# A nanobody against an XRE family transcriptional regulator

The binder covers a partly helical, largely hydrophobic surface on an XRE family transcriptional regulator from Actinomycetes, along with part of its C-terminal tail.

Target sequence: MTNHPAVEQVASEVRAAMARKRKTANDLASVLKMSPHTAGSRLNAKVPFNVVEIDVIARWLDVDPATLLPSMQALAPSSPAGAA

Starting nanobody: QVQLVESGGGLVQPGGSLRLSCAASGFTLSSHLSSWVRQAPGEGFEWVSSIFPSGSTLDGDSAKGRFTTSRDDAKNTLYLQMSNLQPEDTGVYYCATVDGGYIVFVFQSWGQGTQVTVSS

Predicted structure:
Amino acid sequence: MTNHPAVEQVASEVRAAMARKRKTANDLASVLKMSPHTAGSRLNAKVPFNVVEIDVIARWLDVDPATLLPSMQALAPSSPAGAA
Amino acid sequence: QVQLVESGGGLVQPGGSLRLSCAASGFTLSSHLSSWVRQAPGEGFEWVSSIFPSGSTLDGDSAKGRFTTSRDDAKNTLYLQMSNLQPEDTGVYYCATVDGGYIVFVFQSWGQGTQVTVSS
Repeated sequence: MTNHPAVEQVASEVRAAMARKRKTANDLASVLKMSPHTAGSRLNAKVPFNVVEIDVIARWLDVDPATLLPSMQALAPSSPAGAA
Repeated sequence: QVQLVESGGGLVQPGGSLRLSCAASGFTLSSHLSSWVRQAPGEGFEWVSSIFPSGSTLDGDSAKGRFTTSRDDAKNTLYLQMSNLQPEDTGVYYCATVDGGYIVFVFQSWGQGTQVTVSS
């Protein structure tokens, strides 16, 4: 998939939250049970975080998951698929 | 085949309450970010609320203090409990989610919607 702007926005918020708690990419790799290379791909917005990963990260960093997300309103499309 | 089916809408007087349901099939709600979205006549979509796999919720400004989003994992069903409804809450309410659970695609699969009308 082409990188949606929200992918970088989420990665940026995760990086900022980790910096405030003094967590490293290796710490992230450990908590998500992935390699440091794979965790780095998330943090550099090469691969989007999925919702389960965000859920785990928010609990791990003791933050409201809303602080790691783009505006949900901004993600809403102009119409649902199949609506006339 | 992924399906989302909303129900529970209707006509209610101002100050009233409704509980909306969204039955999901073809996937497990608890592995996704699931959302309620609404559209008033002649308006764009307004995000109402979302629920994470853990059960943590995100509420839009219109939902705070009045609406509660919940999920019954045994029934694979999403709920929106609405209270103190006002005419500006009138619209079609949809549940939405994404297979694979990526945030950027959170509004990819939609139900047909259920009409909520608040008028005296």

Numbering is sequential along each chain, not by an antibody scheme, and residues belong to the binder unless labelled as the target's. At the start, CDR2 lies over target Ile54, Asp55 and Pro65, CDR3 reaches target Pro48 to Val51, and the framework meets the tail.

All structures here, like every gain, loss or lack of change, are estimated by computation rather than measured. Each trial is compared with the working design, the best so far.

## The surface around target Val51 and Pro65

Trial 1 makes Leu33Ile in CDR1, where leucine rests against target Val51. The variant ranks lower. Isoleucine keeps that contact and adds target Met72, but Phe52 loses target Ile54, so branching near the backbone may disturb neighbouring packing.

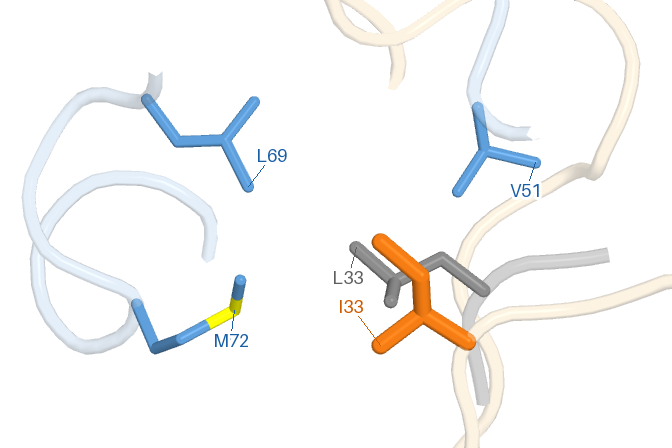
Leu33Ile, with the old side chain gray, the new one orange, and target Val51, Leu69 and Met72 blue. Only one of the repeated predictions is pictured each time, with dashes for its possible hydrogen bonds; a bond that most other predictions lack is treated as absent in the text.

Trial 2, Tyr102Gly, removes a CDR3 ring that lies on target Pro48, Phe49 and Asn50. The modelled interface improves, and the mutation is carried forward. Gly102 forms a backbone-to-backbone hydrogen bond with target Val51, while Val104 gains target Leu69 and Met72. Glycine probably lets the loop settle closer.

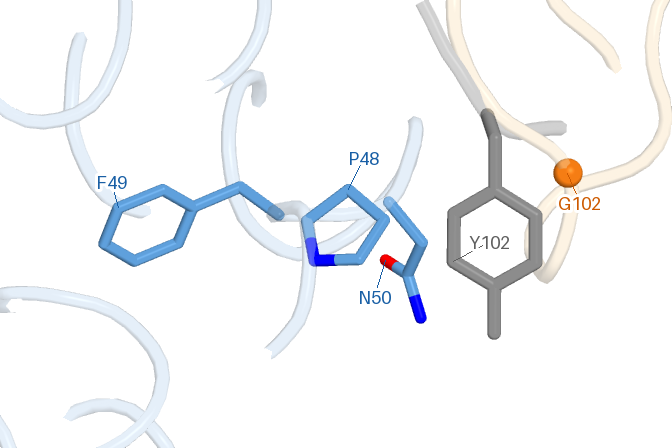
Tyr102Gly beside target Pro48, Phe49 and Asn50.

Trial 3 tests Phe52Tyr in CDR2, whose ring contacts target Val51, Ile54, Asp55, Pro65 and Leu69. It is predicted to be severely damaging. No reliable pose emerges, so the new contacts are unknown; this mostly nonpolar site may have no room or partner for a hydroxyl.

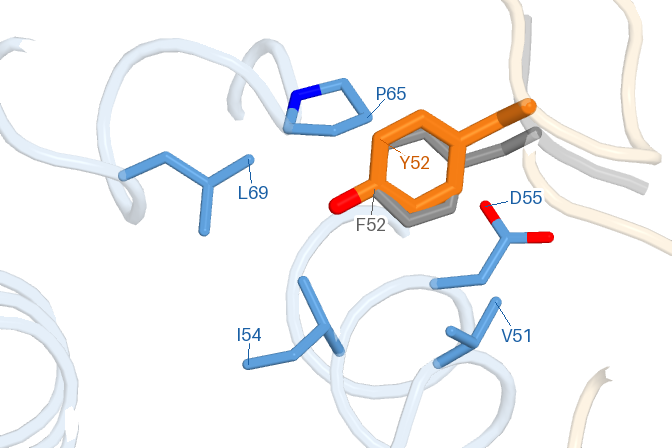
Phe52Tyr with target Val51, Ile54, Asp55, Pro65 and Leu69.

In trial 4, Ser56Leu replaces a CDR2 serine touching target Pro65. The result is superior by the score and becomes the working design. Leucine keeps the proline and reaches target Arg59, plausibly covering the aliphatic part of that side chain. Asp61 also gains a backbone hydrogen bond to target Gln73.

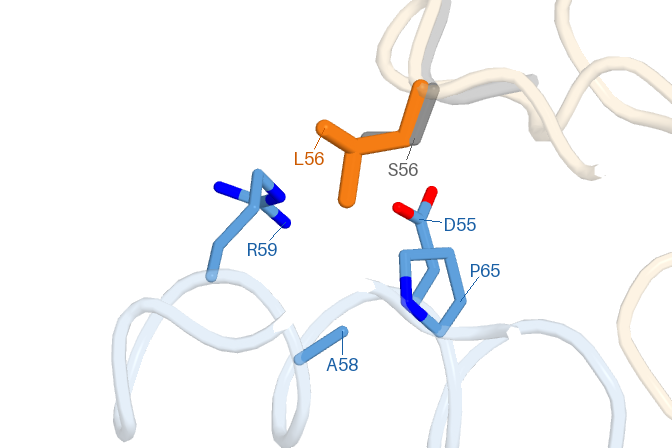
Ser56Leu near target Asp55, Ala58, Arg59 and Pro65.

## Side-chain packing in CDR3 and CDR2

Trial 5, Phe105Leu, changes a CDR3 ring that meets target Ala6 and Leu75. The modelled interface deteriorates. Leucine holds target Leu75 and trades target Ala6 for Met72, perhaps covering this surface less fully than the ring.

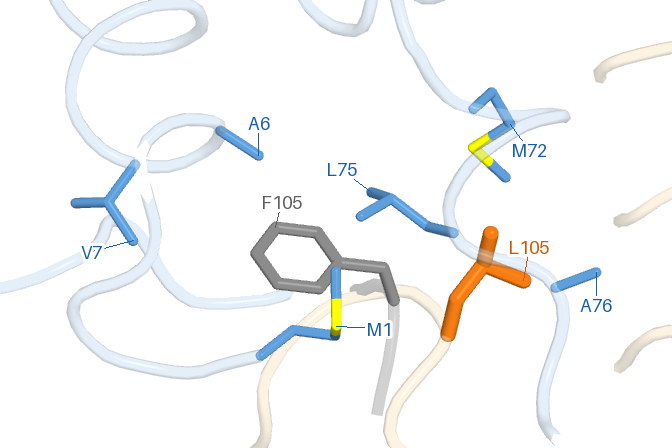
Phe105Leu with target Ala6, Met72 and Leu75.

Trial 6 introduces Val98Ile at a CDR3 position contacting target Val51. The mutation is predicted to be deleterious. Isoleucine touches the same residue, so the contacts leave the loss unexplained.

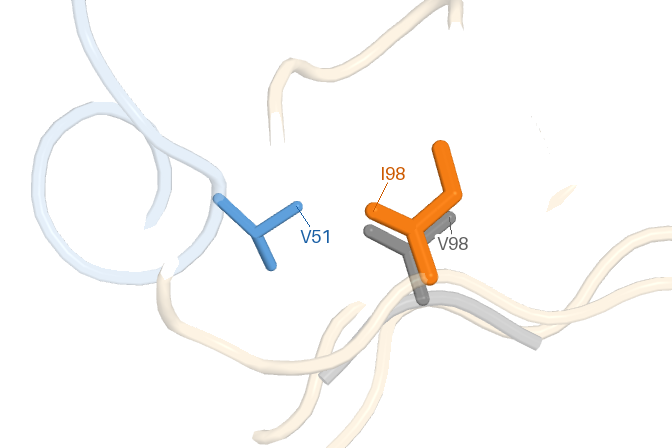
Val98Ile next to target Val51.

Trial 7, Leu56Val, shortens the side chain spanning target Arg59 and Pro65. It ranks lower, and Leu56 stays. Valine, like the original serine, reaches only the proline, suggesting that length matters here as well as hydrophobicity.

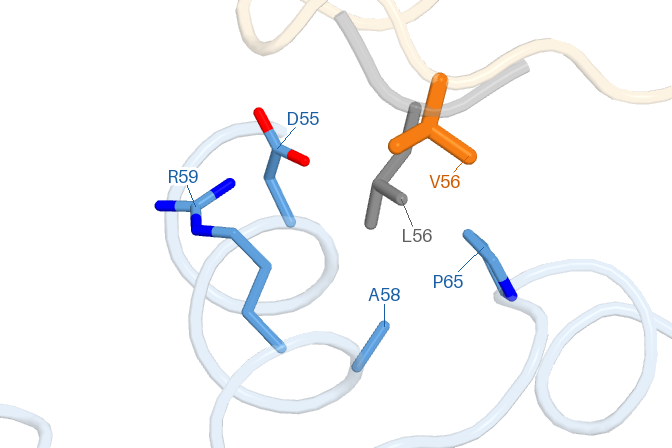
Leu56Val near target Arg59 and Pro65.

Trial 8 combines Leu56Trp, Thr57Leu and Gly100Ser. Leu56 lies on target Arg59 and Pro65, Thr57 grazes target Asp64 and Pro65, and the Gly100 backbone hydrogen-bonds to that of target Val51 and Val52. The combination is far inferior by the score. Trp56 shifts to target Val63, Asp64 and Pro65, Leu57 has no stable contact, and Ser100 preserves the backbone bonds. Positions 54 and 56 both lose packing against target Arg59, a possible cause, though no single mutation can be blamed.

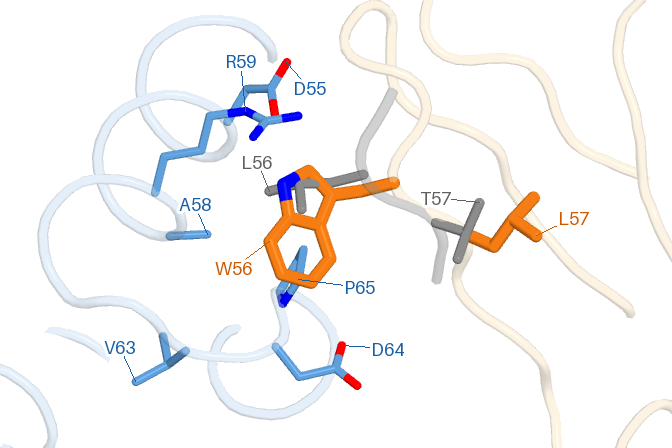
Leu56Trp and Thr57Leu with target Arg59, Val63, Asp64 and Pro65.

Trial 9 brings Ser31Asp, Leu58Ala and Val106Gln, one in each CDR. Of the old residues, only Leu58 has a steady partner, target Ala66. The set is predicted to be beneficial, and all three join the working design. Ala58 sits against target Pro65 and Ala66, while Asp31 and Gln106 make no lasting contact. Ser54 gains a hydrogen bond to target Arg59, and Asp61 loses its bond to target Gln73. The smaller alanine may let CDR2 seat better, but its contribution is not isolated.

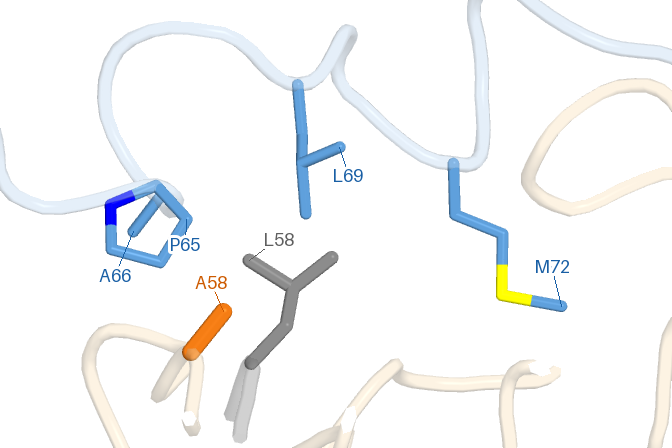
Leu58Ala beside target Pro65, Ala66, Leu69 and Met72.

## CDR3 and the surface from target Pro48 to Leu75

Trial 10 shrinks three side chains with Phe52Leu, Ile103Ala and Phe105Gly. Phe52 contacts target Ile54, Asp55 and Pro65; Ile103 meets target Pro48; Phe105 covers target Leu69, Pro70, Met72 and Leu75. The design ranks lower. Ala103 keeps its partner, but Leu52 loses target Ile54, and Gly105 only brushes target Met72 and Leu75. Reduced hydrophobic burial is a likely cost.

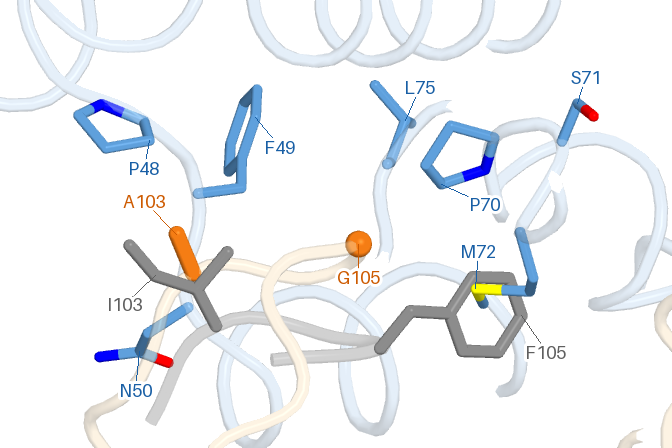
Phe105Gly and Ile103Ala with target Pro48, Pro70, Met72 and Leu75.

Trial 11 makes Ile103Ser alone, altering the contact with target Pro48. It is predicted to be neutral, and Ile103 is retained. Serine has no steady partner, but Phe105 picks up target His4 and Pro48 while leaving target Leu75, and Val104 gains a backbone hydrogen bond to target Ser71. The loop seems able to compensate.

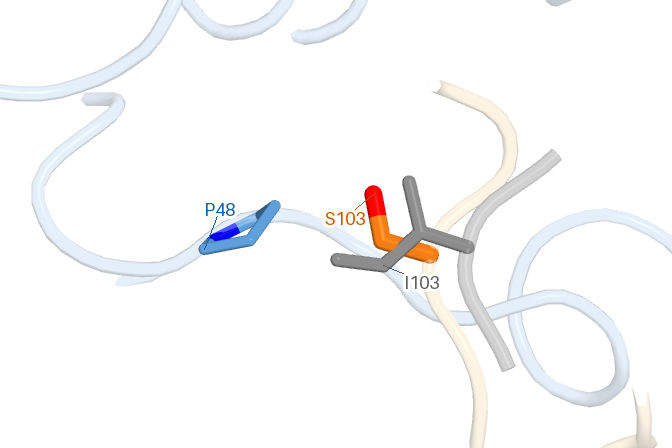
Ile103Ser next to target Pro48.

Trial 12, Gln108Leu, changes a CDR3 residue with no persistent target contact. The variant is inferior by the score. Leucine also stays off the target, and the contacts gained by Ile103 and Phe107 do not explain the decline.

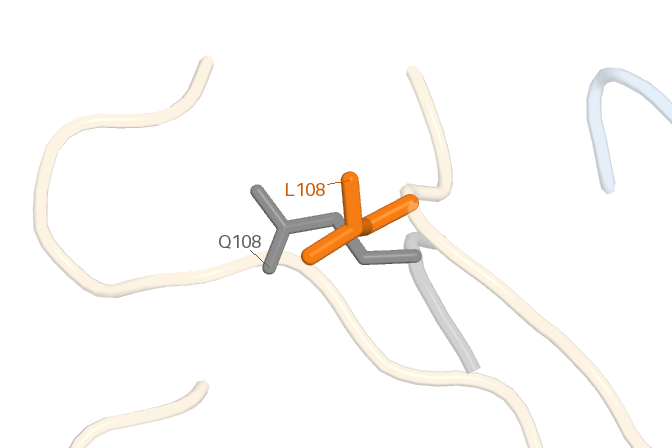
Gln108Leu, with no target residue close enough to draw.

In trial 13, Val104Leu enlarges a side chain nestled among target Val51, Ile54 and Leu69. The change is predicted to be tolerated, ranking about level, and is not adopted. Leucine adds target Val10 and Pro70, but valine may already supply the packing that counts.

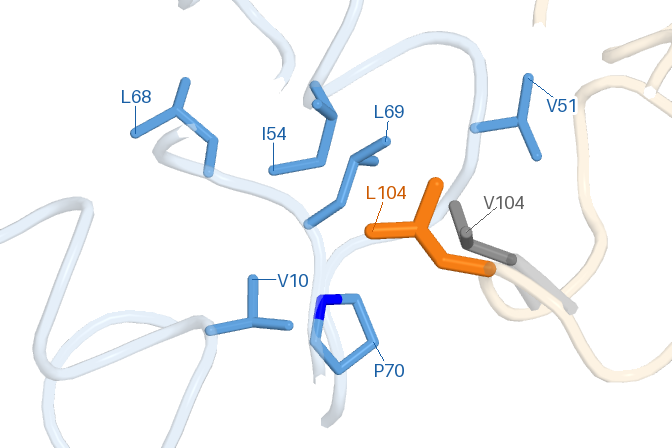
Val104Leu among target Val10, Val51, Ile54, Leu69 and Pro70.

Trial 14 joins Asp99Met, Gly101Tyr and Val104Met. Asp99 and Gly101 lightly touch target Val51 and Asn50, respectively, and Val104 contacts target Val51, Ile54 and Leu69. The modelled interface deteriorates. Met99 remains marginal, Tyr101 and Met104 find no stable partners, and Gly102 loses its backbone bond to target Val51. The combined bulk probably displaces the loop.

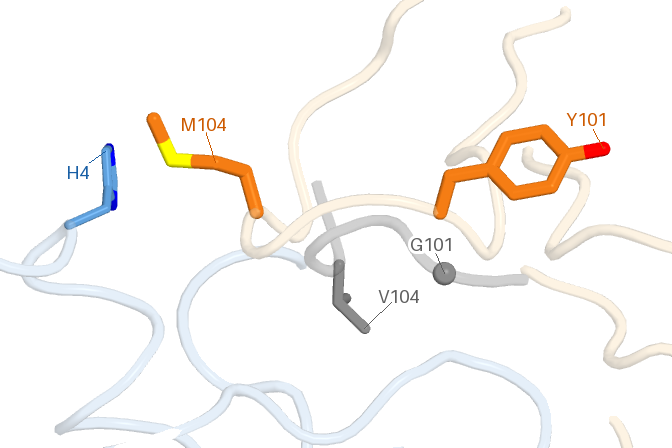
Val104Met and Gly101Tyr near target His4, with the old binder laid onto the new pose.

## CDR2 and the surface from target Asp55 to Ala66

Trial 15 tests Ala58Ile, where alanine lies against target Pro65 and Ala66. This is predicted to be damaging. Isoleucine keeps both contacts, but Ser54 loses its hydrogen bond to target Arg59. That bond is also absent with Leu58, suggesting that bulk here shifts CDR2.

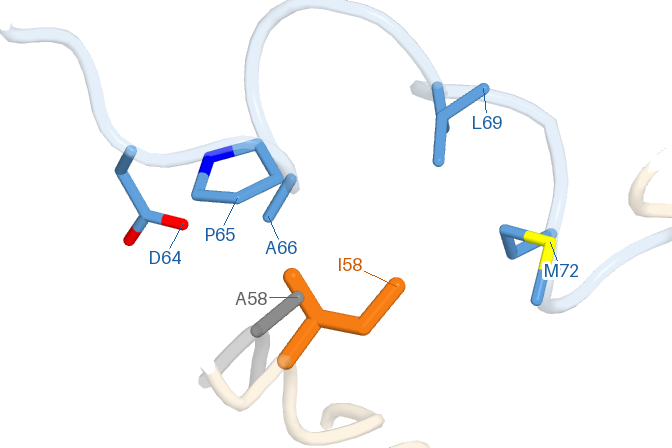
Ala58Ile beside target Asp64, Pro65 and Ala66.

Trial 16 combines Phe52Leu, Ser54Ile and Gly101Thr. Phe52 rests on target Ile54, Asp55 and Pro65, Ser54 hydrogen-bonds to target Asp55 and Arg59, and Gly101 skims target Asn50. The variant ranks far lower. Leu52 keeps the ring's partners and adds target Leu69, while Thr101 has no steady contact. Ile54 retains the backbone bond to target Asp55 but cannot make serine's side-chain bonds. Covering charged residues with a nonpolar group may account for part of the drop.

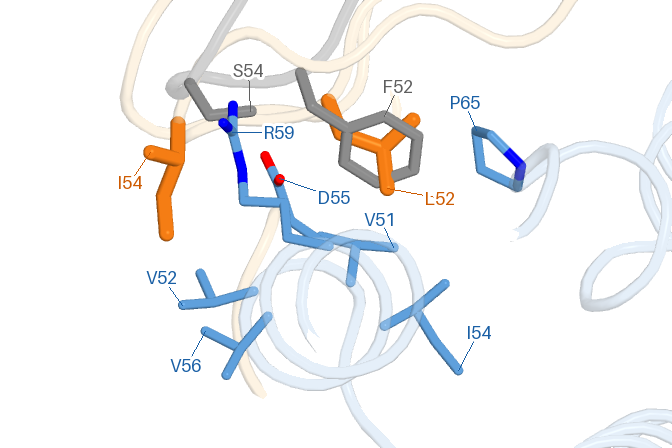
Phe52Leu and Ser54Ile with target Ile54, Asp55, Arg59 and Pro65.

Trial 17 makes Ser54Gly, Gly102Ala and Phe105His. Beforehand, Ser54 bonds to target Asp55 and Arg59, Gly102 bonds to the backbone of target Val51, and Phe105 spans target Leu69, Pro70, Met72 and Leu75. Together they are predicted to be strongly deleterious. The backbone bonds at 54 and 102 survive, but the hydroxyl's bonds vanish and His105 merely grazes target Leu75. Polar and hydrophobic losses probably both contribute.

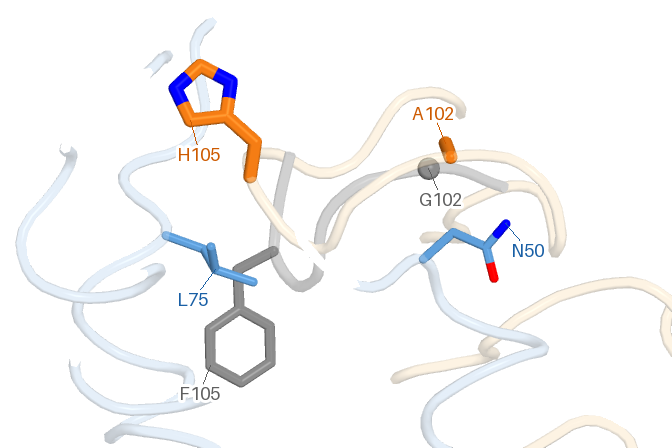
Phe105His and Gly102Ala with target Asn50 and Leu75, the old binder laid onto the new pose.

Trial 18, Thr57Val, swaps a hydroxyl for a methyl on a residue in faint contact with target Pro65. The ranking is essentially unchanged, and Thr57 stays. Valine is equally peripheral. Lys64 gains a salt bridge to target Asp64 while Phe52 loses target Pro65, changes that may offset each other.

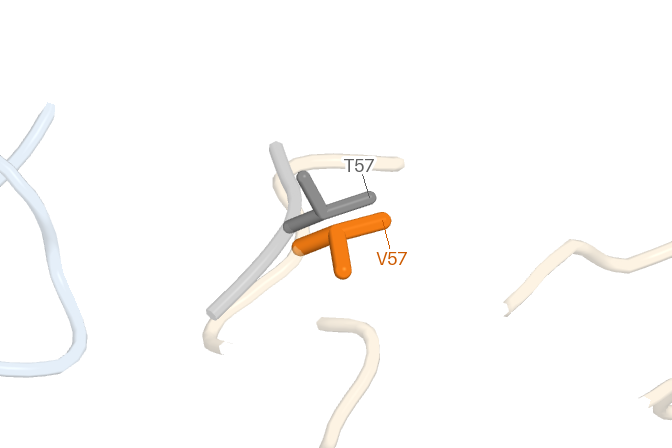
Thr57Val, with no target residue near enough to show.

Trial 19 applies Phe52Val to the ring contacting target Ile54, Asp55 and Pro65. The result is inferior by the score. Valine retains only target Asp55, and Ser54 loses its bond to target Arg59. It appears too short to fill the site.

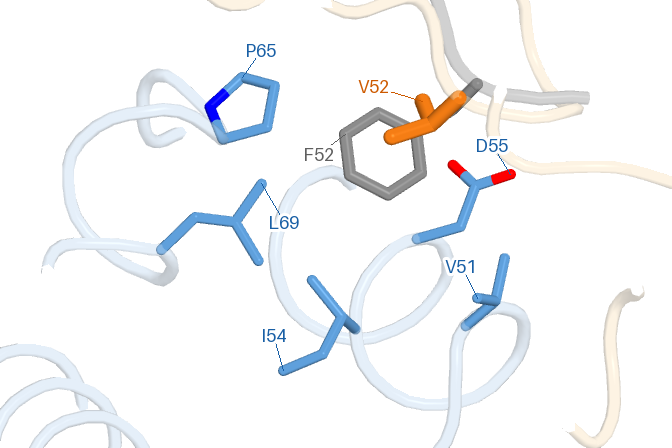
Phe52Val with target Ile54, Asp55 and Pro65.

## The whole interface

The best design is that of trial 9, carrying Ser31Asp, Ser56Leu, Leu58Ala, Tyr102Gly and Val106Gln. It ranks far higher than the start, and its interface is predicted with confidence.

Final sequence: QVQLVESGGGLVQPGGSLRLSCAASGFTLSDHLSSWVRQAPGEGFEWVSSIFPSGLTADGDSAKGRFTTSRDDAKNTLYLQMSNLQPEDTGVYYCATVDGGGIVFQFQSWGQGTQVTVSS

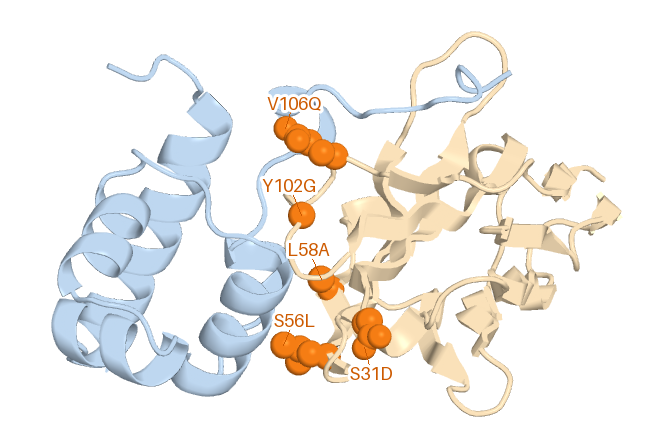
The final complex, with the target pale blue, the binder pale orange and the side chains that differ from the start as orange spheres.

In CDR2, the predictions favor phenylalanine at 52 against target Ile54 and Pro65, leucine at 56, and a small residue at 58. Serine at 54 suits target Asp55 and Arg59, although it is changed only in combinations.

In CDR3, they favor a close backbone approach to target Val51 and Val52 through Gly100 and Gly102, valine or leucine at 104, and phenylalanine at 105 over target Leu69 to Leu75. Leu33 and Val98 flank target Val51, and framework Phe45 and Trp47, never varied, cover target Met72. Positions 57 and 103 allow some variation.

The predictions argue against a hydroxyl on the ring at 52, smaller residues at 52 or 105, isoleucine at 33, 58 or 98, and several bulky additions to CDR3 at once. Extra contacts alone do not ensure a better modelled interface.